# Fitting a nanobody to dTDP-4-dehydrorhamnose 3,5-epimerase

How does a binder grip a surface built largely from loops? This site on bacterial dTDP-4-dehydrorhamnose 3,5-epimerase mixes nonpolar prolines and leucines with tyrosines, a few charges, and glycines that offer little except backbone. A nanobody has to cover the greasy parts without leaving polar groups stranded, cut off from water and lacking a partner.

All the structures and binding effects here, however believable, are computed rather than measured.

Target sequence: MKFTPAPLAGAFVVDIEANEDGRGLFARTWCEREFAEHGLDSRMVQASLSRNRRRGTLRGMHLQLPPSREAKLVRCTRGSIFDVIVDLRPDSATFGAHFGVELSAETGRALYIPPLMAHGFQTLEDECDVAYQMTDHYAPGLGYGLRWDDPALGIDWPIRDGVILLDRDRDCPDFDPAAYRRLLHQMP

Starting nanobody: EVQLVESGGGLVQPGGSLTLSCAASGSTISGYSMAWYRQAPGKKRELVAGIDDEGSTGYMDSVKGRFTISRDNAKNSVYLQMNSLRAEDTAVYYCAAFNQSKRGVELYWGQGTLVTVSS

This is the structural model for those sequences.
């Protein structure tokens, strides 16, 4: 696999190195050793599928609060998505900054997301599947959300008309960095 | 504002059972994610079990199959049934309530109840 550092330290764009022939391709999509060699958490303990029917479906922005140490590897396995991360590490030089990348089934591209980065995506076409591998188990009550269109984030989503999202994601409060830092201080 | 009061802690022999209760007041817990944490002497507070506002549950590995979290929104209470208790379960147990809404983020902690598992 090819690992390209994202502008947010610790996040990586992960590209497949495909062996192609007349039947199609074969490529490694995850490897414990290769991840460890790049200093990435390689202990994938849960995997999940997100199936999305319509173009413009937006999910996010979500992270797991401490004591979760969830890192994610996110791949689009059907269709294409615009995938976004926001750096919420309180002591990061890039706190509050975001990075967006297109992921598609055709490219096989993935994004590695370290802990304390919020994640979201928007589908660029109908019938998109997103595959997740996570380094920690889901823990109810540790979810924290940011609103997709929060002006403090400045995310340039590709589809702004008729965005399809749940009320929970639509109704997140305006991001307040001081309140967020206080919340983190109260978490174990 | 939500106030949380834990009860049901005490001394129990290994292999025994306890039920912890967390009674909430000031507001209904129906929209909150609820959790039990514990802190053993000299250790960091750790998540034991959680239950979200839709009833989905999660457990730390060492208690899975032995502990059960439940909620009764009508009684404004959350419970932790602890079975097959072990010495390593000795800790102060804390109830927590978490919510993120248009009003912002709310996190409340109880004062804790002591569980001692000893012969």
């Amino acid at each position: 696999m090819k690992f390209t550092p994202a502008p947010l330290a610790g996040a990586f764009v992960v590209d497949i190195e495909a062996n192609e022939d007349g039947r199609g391709l074969f490529a490694r999509t995850w490897c414990e050793r290769e991840f460890a060699e790049h200093g990435l958490d390689s202990r994938m303990v849960q995997a999940s599928l997100s199936r999305n029917r319509r173009r413009g479906t937006l999910r996010g922005m979500h992270l797991q609060l401490p004591p979760s140490r969830e890192a994610k590897l996110v791949r689009c396995t059907r269709g294409s998505i615009f995938d976004v991360i926001v750096d919420l590490r309180p002591d990061s030089a890039t706190f509050g900054a975001h990075f967006g990348v297109e992921l598609s089934a055709e490219t096989g591209r993935a994004l590695y997301i370290p802990p304390l980065m919020a994640h979201g995506f928007q589908t660029l076409e109908d019938e998109c599947d997103v595959a997740y591998q996570m380094t920690d188990h889901y823990a109810p009550g540790l979810g924290y959300g940011l609103r997709w269109d929060d002006p403090a984030l400045g995310i340039d989503w590709p589809i702004r008309d008729g965005v399809i999202l749940l009320d929970r994601d639509r109704d997140c409060p305006d991001f307040d960095p001081a309140a967020y830092r206080r919340l983190l201080h109260q978490m174990p | 504002e939500v106030q949380l009061v834990e009860s049901g802690g005490g001394l129990v022999q290994p292999g025994g059972s306890l039920t912890l209760s967390c009674a909430a007041s000031g507001s209904t817990i129906s929209g909150y994610s609820m959790a039990w944490y514990r802190q053993a002497p000299g250790k960091k507070r750790e998540l034991v079990a959680g239950i979200d506002d839709e009833g989905s549950t999660g457990y730390m590995d060492s208690v899975k199959g032995r502990f059960t979290i439940s909620r009764d929104n009508a009684k404004n209470s959350v419970y932790l049934q602890m079975n097959s208790l072990r010495a390593e379960d000795t800790a102060v147990y804390y109830c927590a309530a978490f919510n993120q809404s248009k009003r912002g983020v709310e996190l409340y902690w109880g004062q804790g109840t002591l569980v001692t598992v000893s012969s």

Residues are numbered sequentially along each chain, not by an antibody scheme. Each design changes the current lead, meaning the best nanobody so far.

## Glycine 50 to alanine

Problem: Gly50, in the nanobody's CDR2 binding loop, only grazes target Pro140. What does alanine's extra methyl group do?

Solution: Predicted affinity is essentially unchanged, and glycine stays. Ala50 rests against target Pro140, and binder Lys102 gains a salt bridge to target Asp171, but neither brings a clear benefit.

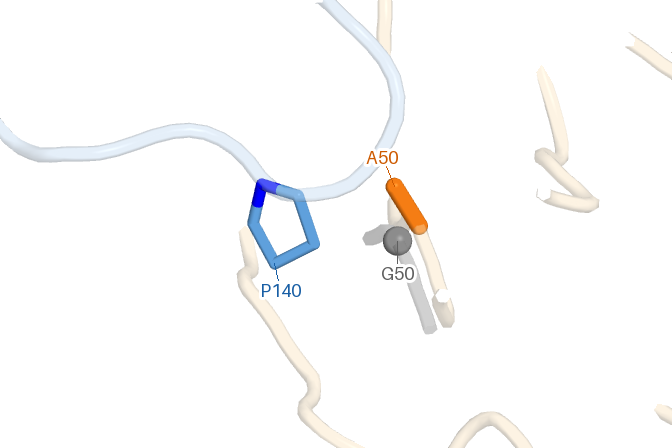
Glycine 50 to alanine beside target Pro140, with the old side chain in gray, the new one in orange and the target in blue. Throughout, dashed lines are the polar contacts of just the one model drawn; the text goes by what most predictions agree on, which may be fewer bonds.

## Glutamine 100 to leucine

Problem: Gln100, in CDR3, lies against target Tyr144, Gly145 and Pro173 and hydrogen-bonds to the Gly145 backbone. How does nonpolar leucine fare here?

Solution: It ranks far worse, and no reliable bound structure emerges. Leucine is similar in size but has no side-chain amide, so the missing hydrogen bond is a likely cause.

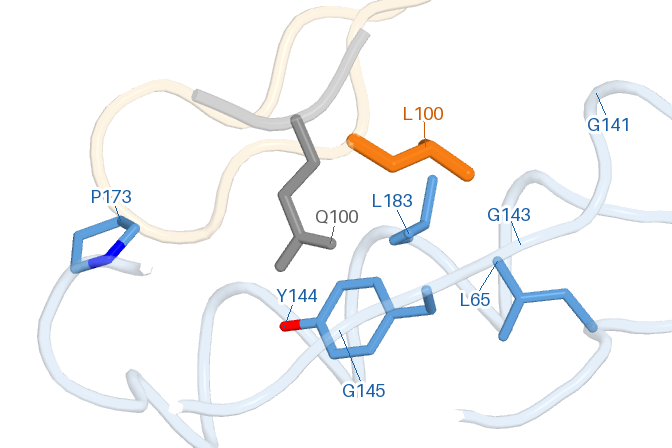
Glutamine 100 to leucine among target residues including Tyr144, Gly145 and Pro173.

## Glutamine 100 to glycine

Problem: Glycine removes the side chain that Gln100 extends toward target Tyr144, Gly145 and Pro173. What follows?

Solution: Predicted affinity decreases sharply, and the nanobody's placement becomes uncertain. Glycine presumably gives up both the packing and the hydrogen bond, and it may also loosen CDR3.

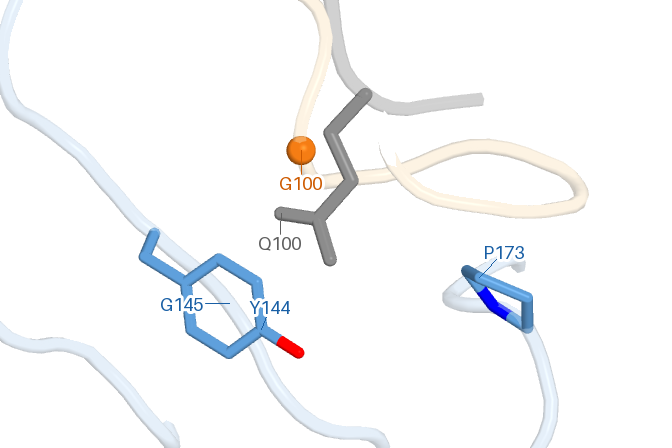
Glutamine 100 to glycine, with target Tyr144, Gly145 and Pro173.

## Glutamate 54 to aspartate

Problem: Glu54, in CDR2, forms a salt bridge with target Arg168. What happens when aspartate carries the same charge on a shorter arm?

Solution: The design ranks about level with the current lead and is not kept. Asp54 has no stable target contact, while binder Asp52 picks up target Pro140 and a hydrogen bond to the Gly141 backbone. Either these compensate or the bridge is worth little.

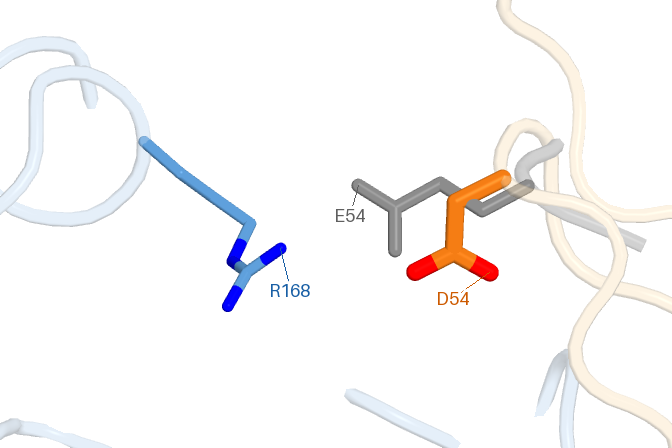
Glutamate 54 to aspartate, with target Arg168.

## Isoleucine 51 to methionine, glutamine 100 to leucine

Problem: Ile51, in CDR2, brushes target Pro140, while Gln100 bonds to target Gly145. How do methionine at 51 and leucine at 100 behave together?

Solution: The pair underperforms badly in silico, with no dependable binding geometry. Leucine 100 does similar damage alone, so it is the likely culprit.

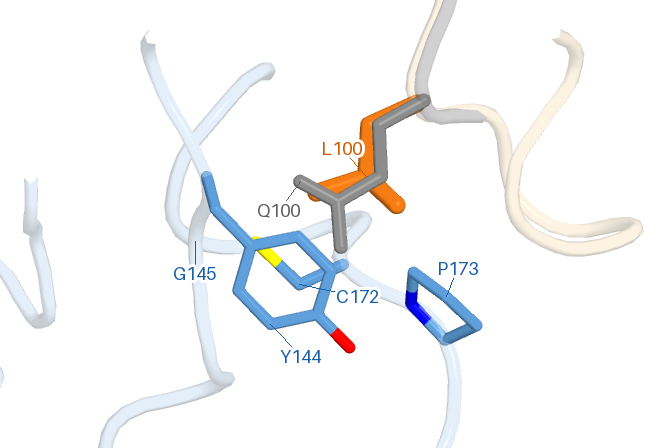
Glutamine 100 to leucine, one change of the pair, with target Tyr144, Gly145, Cys172 and Pro173.

## Glycine 50 to alanine, glycine 58 to glutamate

Problem: Both CDR2 glycines make only glancing contact with target Pro140. What comes of alanine at 50 and glutamate at 58?

Solution: This design ranks worse and cannot be placed with confidence. Alanine 50 is neutral alone, so suspicion falls on Glu58, which may bring unwelcome bulk and charge near the target's nonpolar proline.

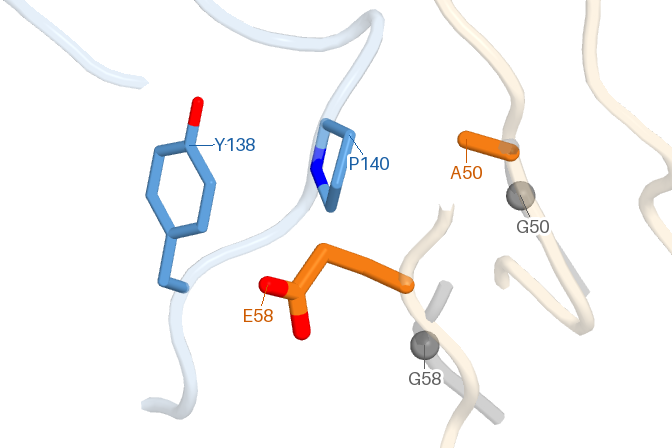
Glycine 58 to glutamate and glycine 50 to alanine, with target Tyr138 and Pro140.

## Isoleucine 51 to methionine, leucine 107 to phenylalanine

Problem: Ile51 skims target Pro140, and Leu107, in CDR3, leans on the target's helical Leu183 and Gln186. What do methionine at 51 and phenylalanine at 107 bring?

Solution: The design outperforms the start in silico and becomes the current lead, carrying both changes forward. Phe107 keeps leucine's partners, reaches target Met187 and hydrogen-bonds through its own backbone to target Gln186. Binder Trp109 bonds to the backbone of that glutamine, while binder Ser33 and Asp52 settle against target Gly141 and Pro140, respectively.

The broad ring plausibly covers the end of the helix more fully. Met51 remains at the margin, but this design cannot separate the two changes.

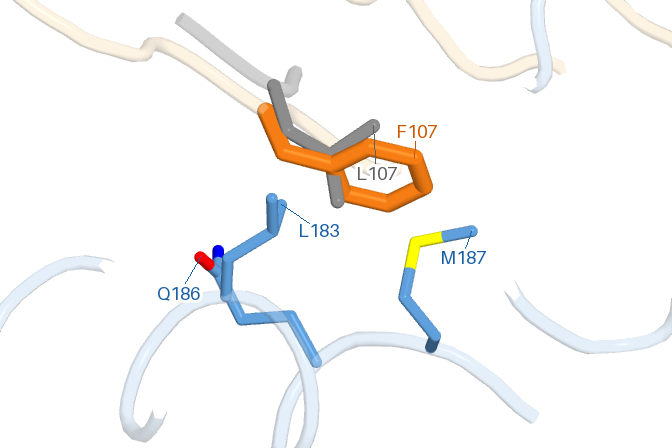
Leucine 107 to phenylalanine, with target Leu183, Gln186 and Met187.

## Glutamine 100 to leucine, with Met51 and Phe107 in place

Problem: Gln100 still contacts target Tyr144, Gly145 and Pro173. How does leucine do in this setting?

Solution: The change is predicted to destabilize the complex severely, leaving no trustworthy structure. The added contacts elsewhere apparently cannot replace the bond to target Gly145.

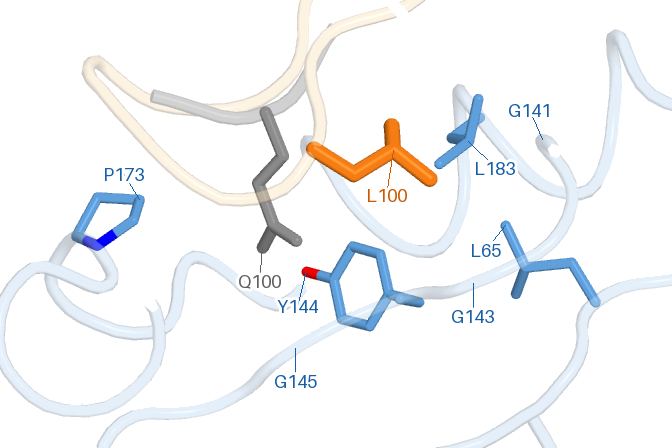
Glutamine 100 to leucine amid target residues including Gly143, Tyr144, Gly145 and Pro173.

## Serine 56 to tryptophan, phenylalanine 107 to tyrosine

Problem: Ser56, in CDR2, sits at the fringe of target Tyr138 and Pro140, while Phe107 covers target Leu183, Gln186 and Met187. What if they become tryptophan and tyrosine?

Solution: Predicted affinity decreases steeply. Trp56 still hardly meets the target, and Tyr107 loses both packing and hydrogen bonding with target Gln186. Binder Ser33, Asp52 and Phe98 also lose their packing against target Gly141, Pro140 and Leu65. Such scattered losses suggest that the nanobody shifts, and either change could be responsible.

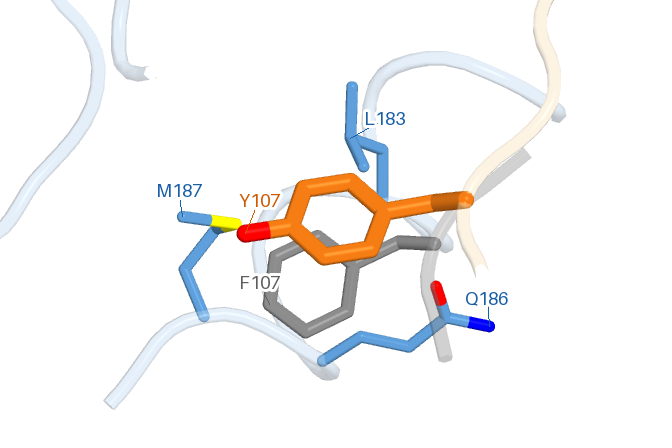
Phenylalanine 107 to tyrosine, with target Leu183, Gln186 and Met187.

## Glycine 50 to tyrosine

Problem: Gly50 scarcely reaches target Pro140. How does a tyrosine ring compare?

Solution: It ranks far worse, with no convincing bound arrangement. Given the earlier tolerance of alanine, there is probably room for a methyl group but not for a ring.

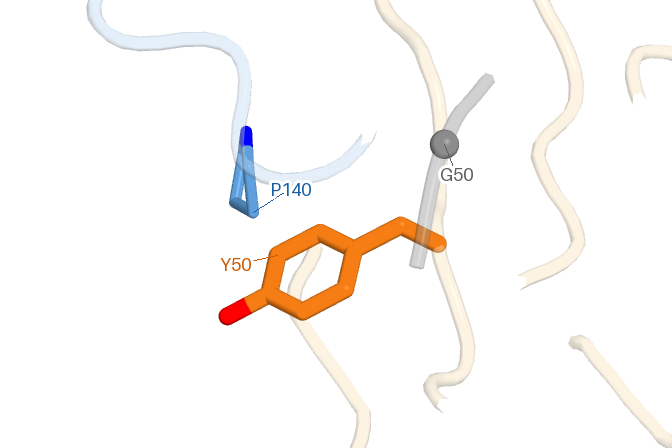
Glycine 50 to tyrosine, with target Pro140.

## Phenylalanine 107 to isoleucine

Problem: Phe107 spans target Leu183, Gln186 and Met187. What does isoleucine, also hydrophobic, do in its place?

Solution: The design underperforms heavily in silico, and its binding mode is unresolved. Because leucine supports an interface in the starting design, shape probably matters: isoleucine lacks the ring's reach and, unlike leucine, branches right beside the backbone.

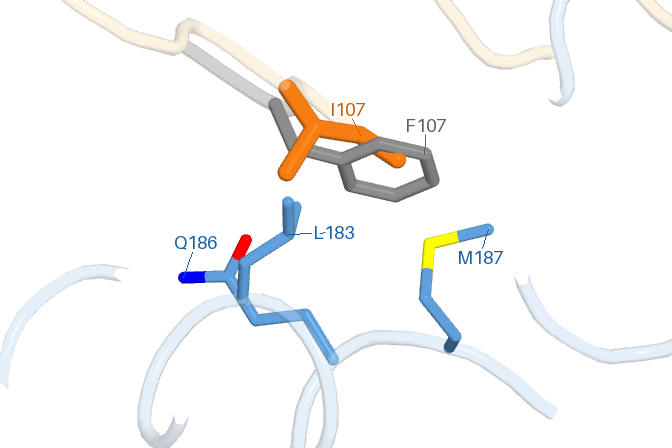
Phenylalanine 107 to isoleucine, with target Leu183, Gln186 and Met187.

## Glutamine 100 to tyrosine, phenylalanine 107 to leucine

Problem: Gln100 bonds to target Gly145, and Phe107 lies along target Leu183, Gln186 and Met187. What happens with tyrosine at 100 and leucine back at 107?

Solution: Together they are predicted to destabilize the complex greatly, and no clear structure results. Tyrosine may be too bulky to reproduce glutamine's bond, and leucine probably surrenders the ring's extra contact. Their shares of the loss are unknown.

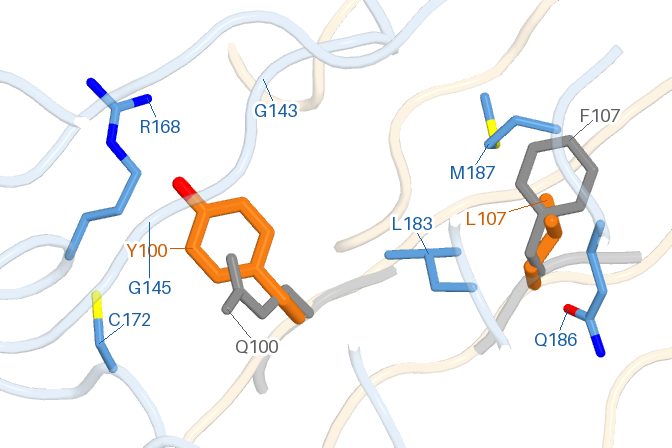
Glutamine 100 to tyrosine and phenylalanine 107 to leucine, with target residues including Gly145, Leu183, Gln186 and Met187.

## Glutamate 54 to glutamine

Problem: Glu54 pairs with target Arg168. What is the effect of glutamine, similar in shape but uncharged?

Solution: Predicted affinity holds about steady, and glutamate stays. Gln54 makes only faint contact with the arginine. Taken with the aspartate result, this suggests the bridge contributes little, perhaps because water competes for both charges.

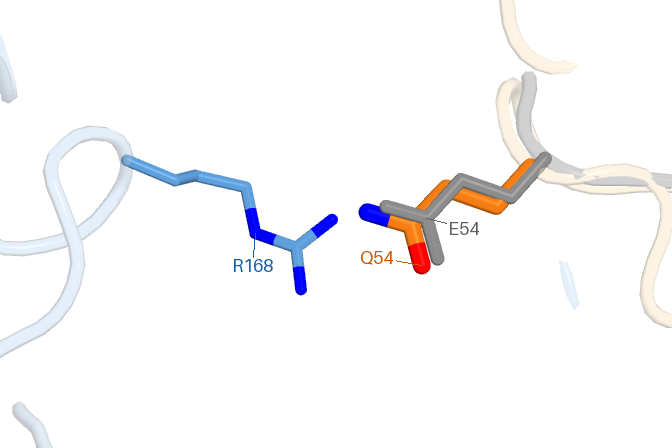
Glutamate 54 to glutamine, with target Arg168.

## Phenylalanine 98 to tyrosine

Problem: Phe98, in CDR3, nestles against target Leu65 and Leu183. What difference does tyrosine's hydroxyl make?

Solution: Predicted affinity increases, and Tyr98 joins Met51 and Phe107 in the current lead. It retains both leucine contacts, meets target Gly143 and hydrogen-bonds to that residue's backbone. Binder Ser56 also comes to rest on target Pro140. The likely advantage is that the hydroxyl gives a backbone polar group a partner while the ring keeps its hydrophobic job.

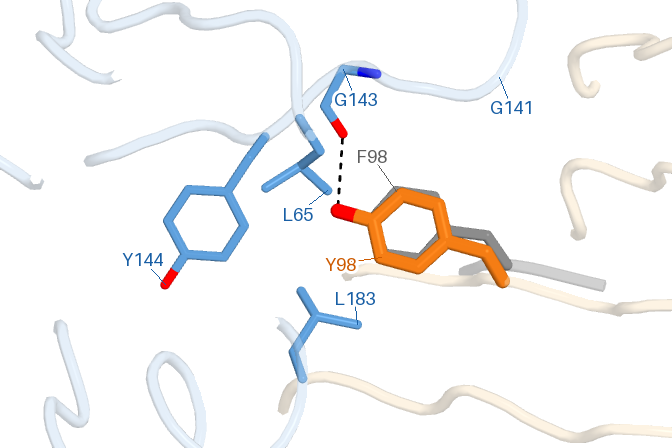
Phenylalanine 98 to tyrosine, with target Leu65, Gly141, Gly143, Tyr144 and Leu183.

## Threonine 57 to serine, phenylalanine 107 to tryptophan

Problem: Thr57, in CDR2, lightly touches target Pro140, and Phe107 covers target Leu183, Gln186 and Met187. How does a smaller serine at 57 combine with a larger tryptophan at 107?

Solution: The combination ranks far worse and yields no reliable placement. Tryptophan may overfill the space beside the target helix, although a cost from serine cannot be excluded.

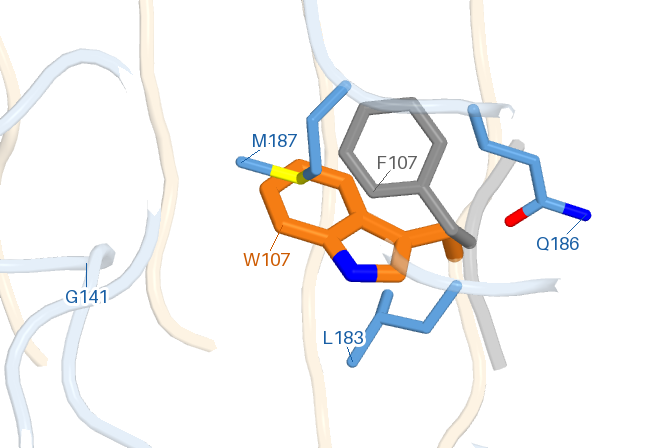
Phenylalanine 107 to tryptophan, with target Gly141, Leu183, Gln186 and Met187.

## Valine 105 to tyrosine

Problem: Val105, in CDR3, sits against target Tyr144 and Leu183. What does tyrosine do here?

Solution: A large decrease in predicted affinity follows. Tyr105 keeps target Tyr144, trades Leu183 for Pro173 and hydrogen-bonds to the Gly145 backbone. Binder Leu47 moves from target Pro67 to Leu142, while binder Ser56 and Tyr98 lose target Pro140 and Leu65. The ring seems to crowd the patch that binder Gln100 uses and displace the nanobody, at a cost the new bond cannot repay.

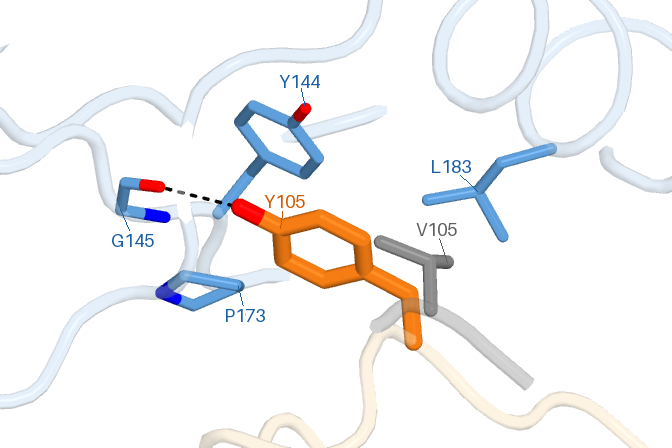
Valine 105 to tyrosine, with target Tyr144, Gly145, Pro173 and Leu183.

## Aspartate 52 to leucine, glutamine 100 to isoleucine

Problem: Asp52, in CDR2, hydrogen-bonds to target Tyr138 and contacts Pro140, while Gln100 bonds to target Gly145. What if they become leucine and isoleucine?

Solution: This design underperforms by a wide margin in silico, with no well-defined complex. Neither new side chain can hydrogen-bond. Losing Gln100 could explain the result by itself, so the importance of Asp52 remains open.

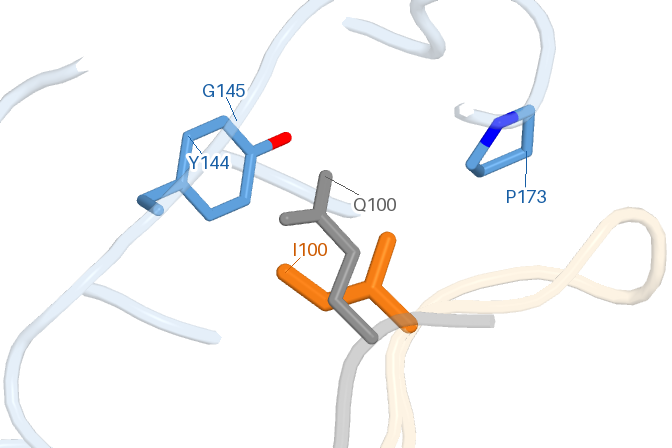
Glutamine 100 to isoleucine, with target Tyr144, Gly145 and Pro173.

## What this target wants from a binder

The best design combines isoleucine 51 to methionine, phenylalanine 98 to tyrosine and leucine 107 to phenylalanine. It ranks far better than the start, and its interface is predicted with moderate confidence.

Final nanobody: EVQLVESGGGLVQPGGSLTLSCAASGSTISGYSMAWYRQAPGKKRELVAGMDDEGSTGYMDSVKGRFTISRDNAKNSVYLQMNSLRAEDTAVYYCAAYNQSKRGVEFYWGQGTLVTVSS

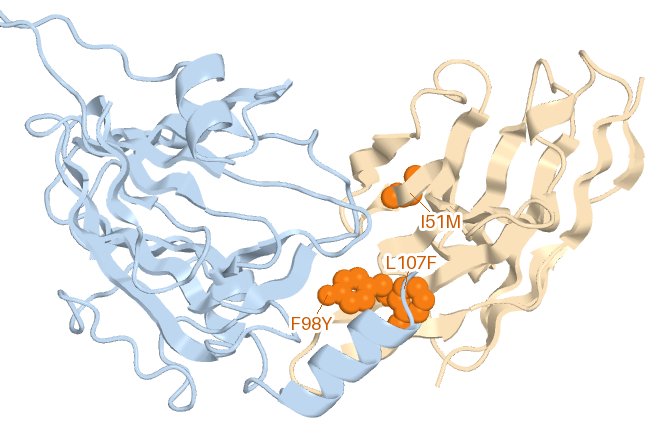
The final complex, with the target in pale blue, the nanobody in pale orange and its changed side chains as orange spheres.

The predictions favor a CDR3 that combines close packing with hydrogen bonds to the target's backbone. They call for glutamine at 100, bonded to target Gly145, as every design that replaces it ranks far worse. At 98 they prefer tyrosine, which bonds to target Gly143 while contacting Leu65 and Leu183. Compact valine suits 105, and phenylalanine appears the best fit tried at 107, across target Leu183, Gln186 and Met187.

Around this core, the binder's framework residues Tyr37 and Trp109 meet target Pro188, and binder Asp53 and Lys102 pair with target Arg168 and Asp171, though no design tests these positions. The charge at binder position 54 looks dispensable, and Met51 has no demonstrated benefit of its own.

The predictions argue against tyrosine at 50 or 105 and isoleucine at 107. On the weaker evidence of paired changes, they also discourage glutamate at 58 and anything larger than phenylalanine at 107. Above all, they favor adding a hydrogen bond where the existing packing can stay intact.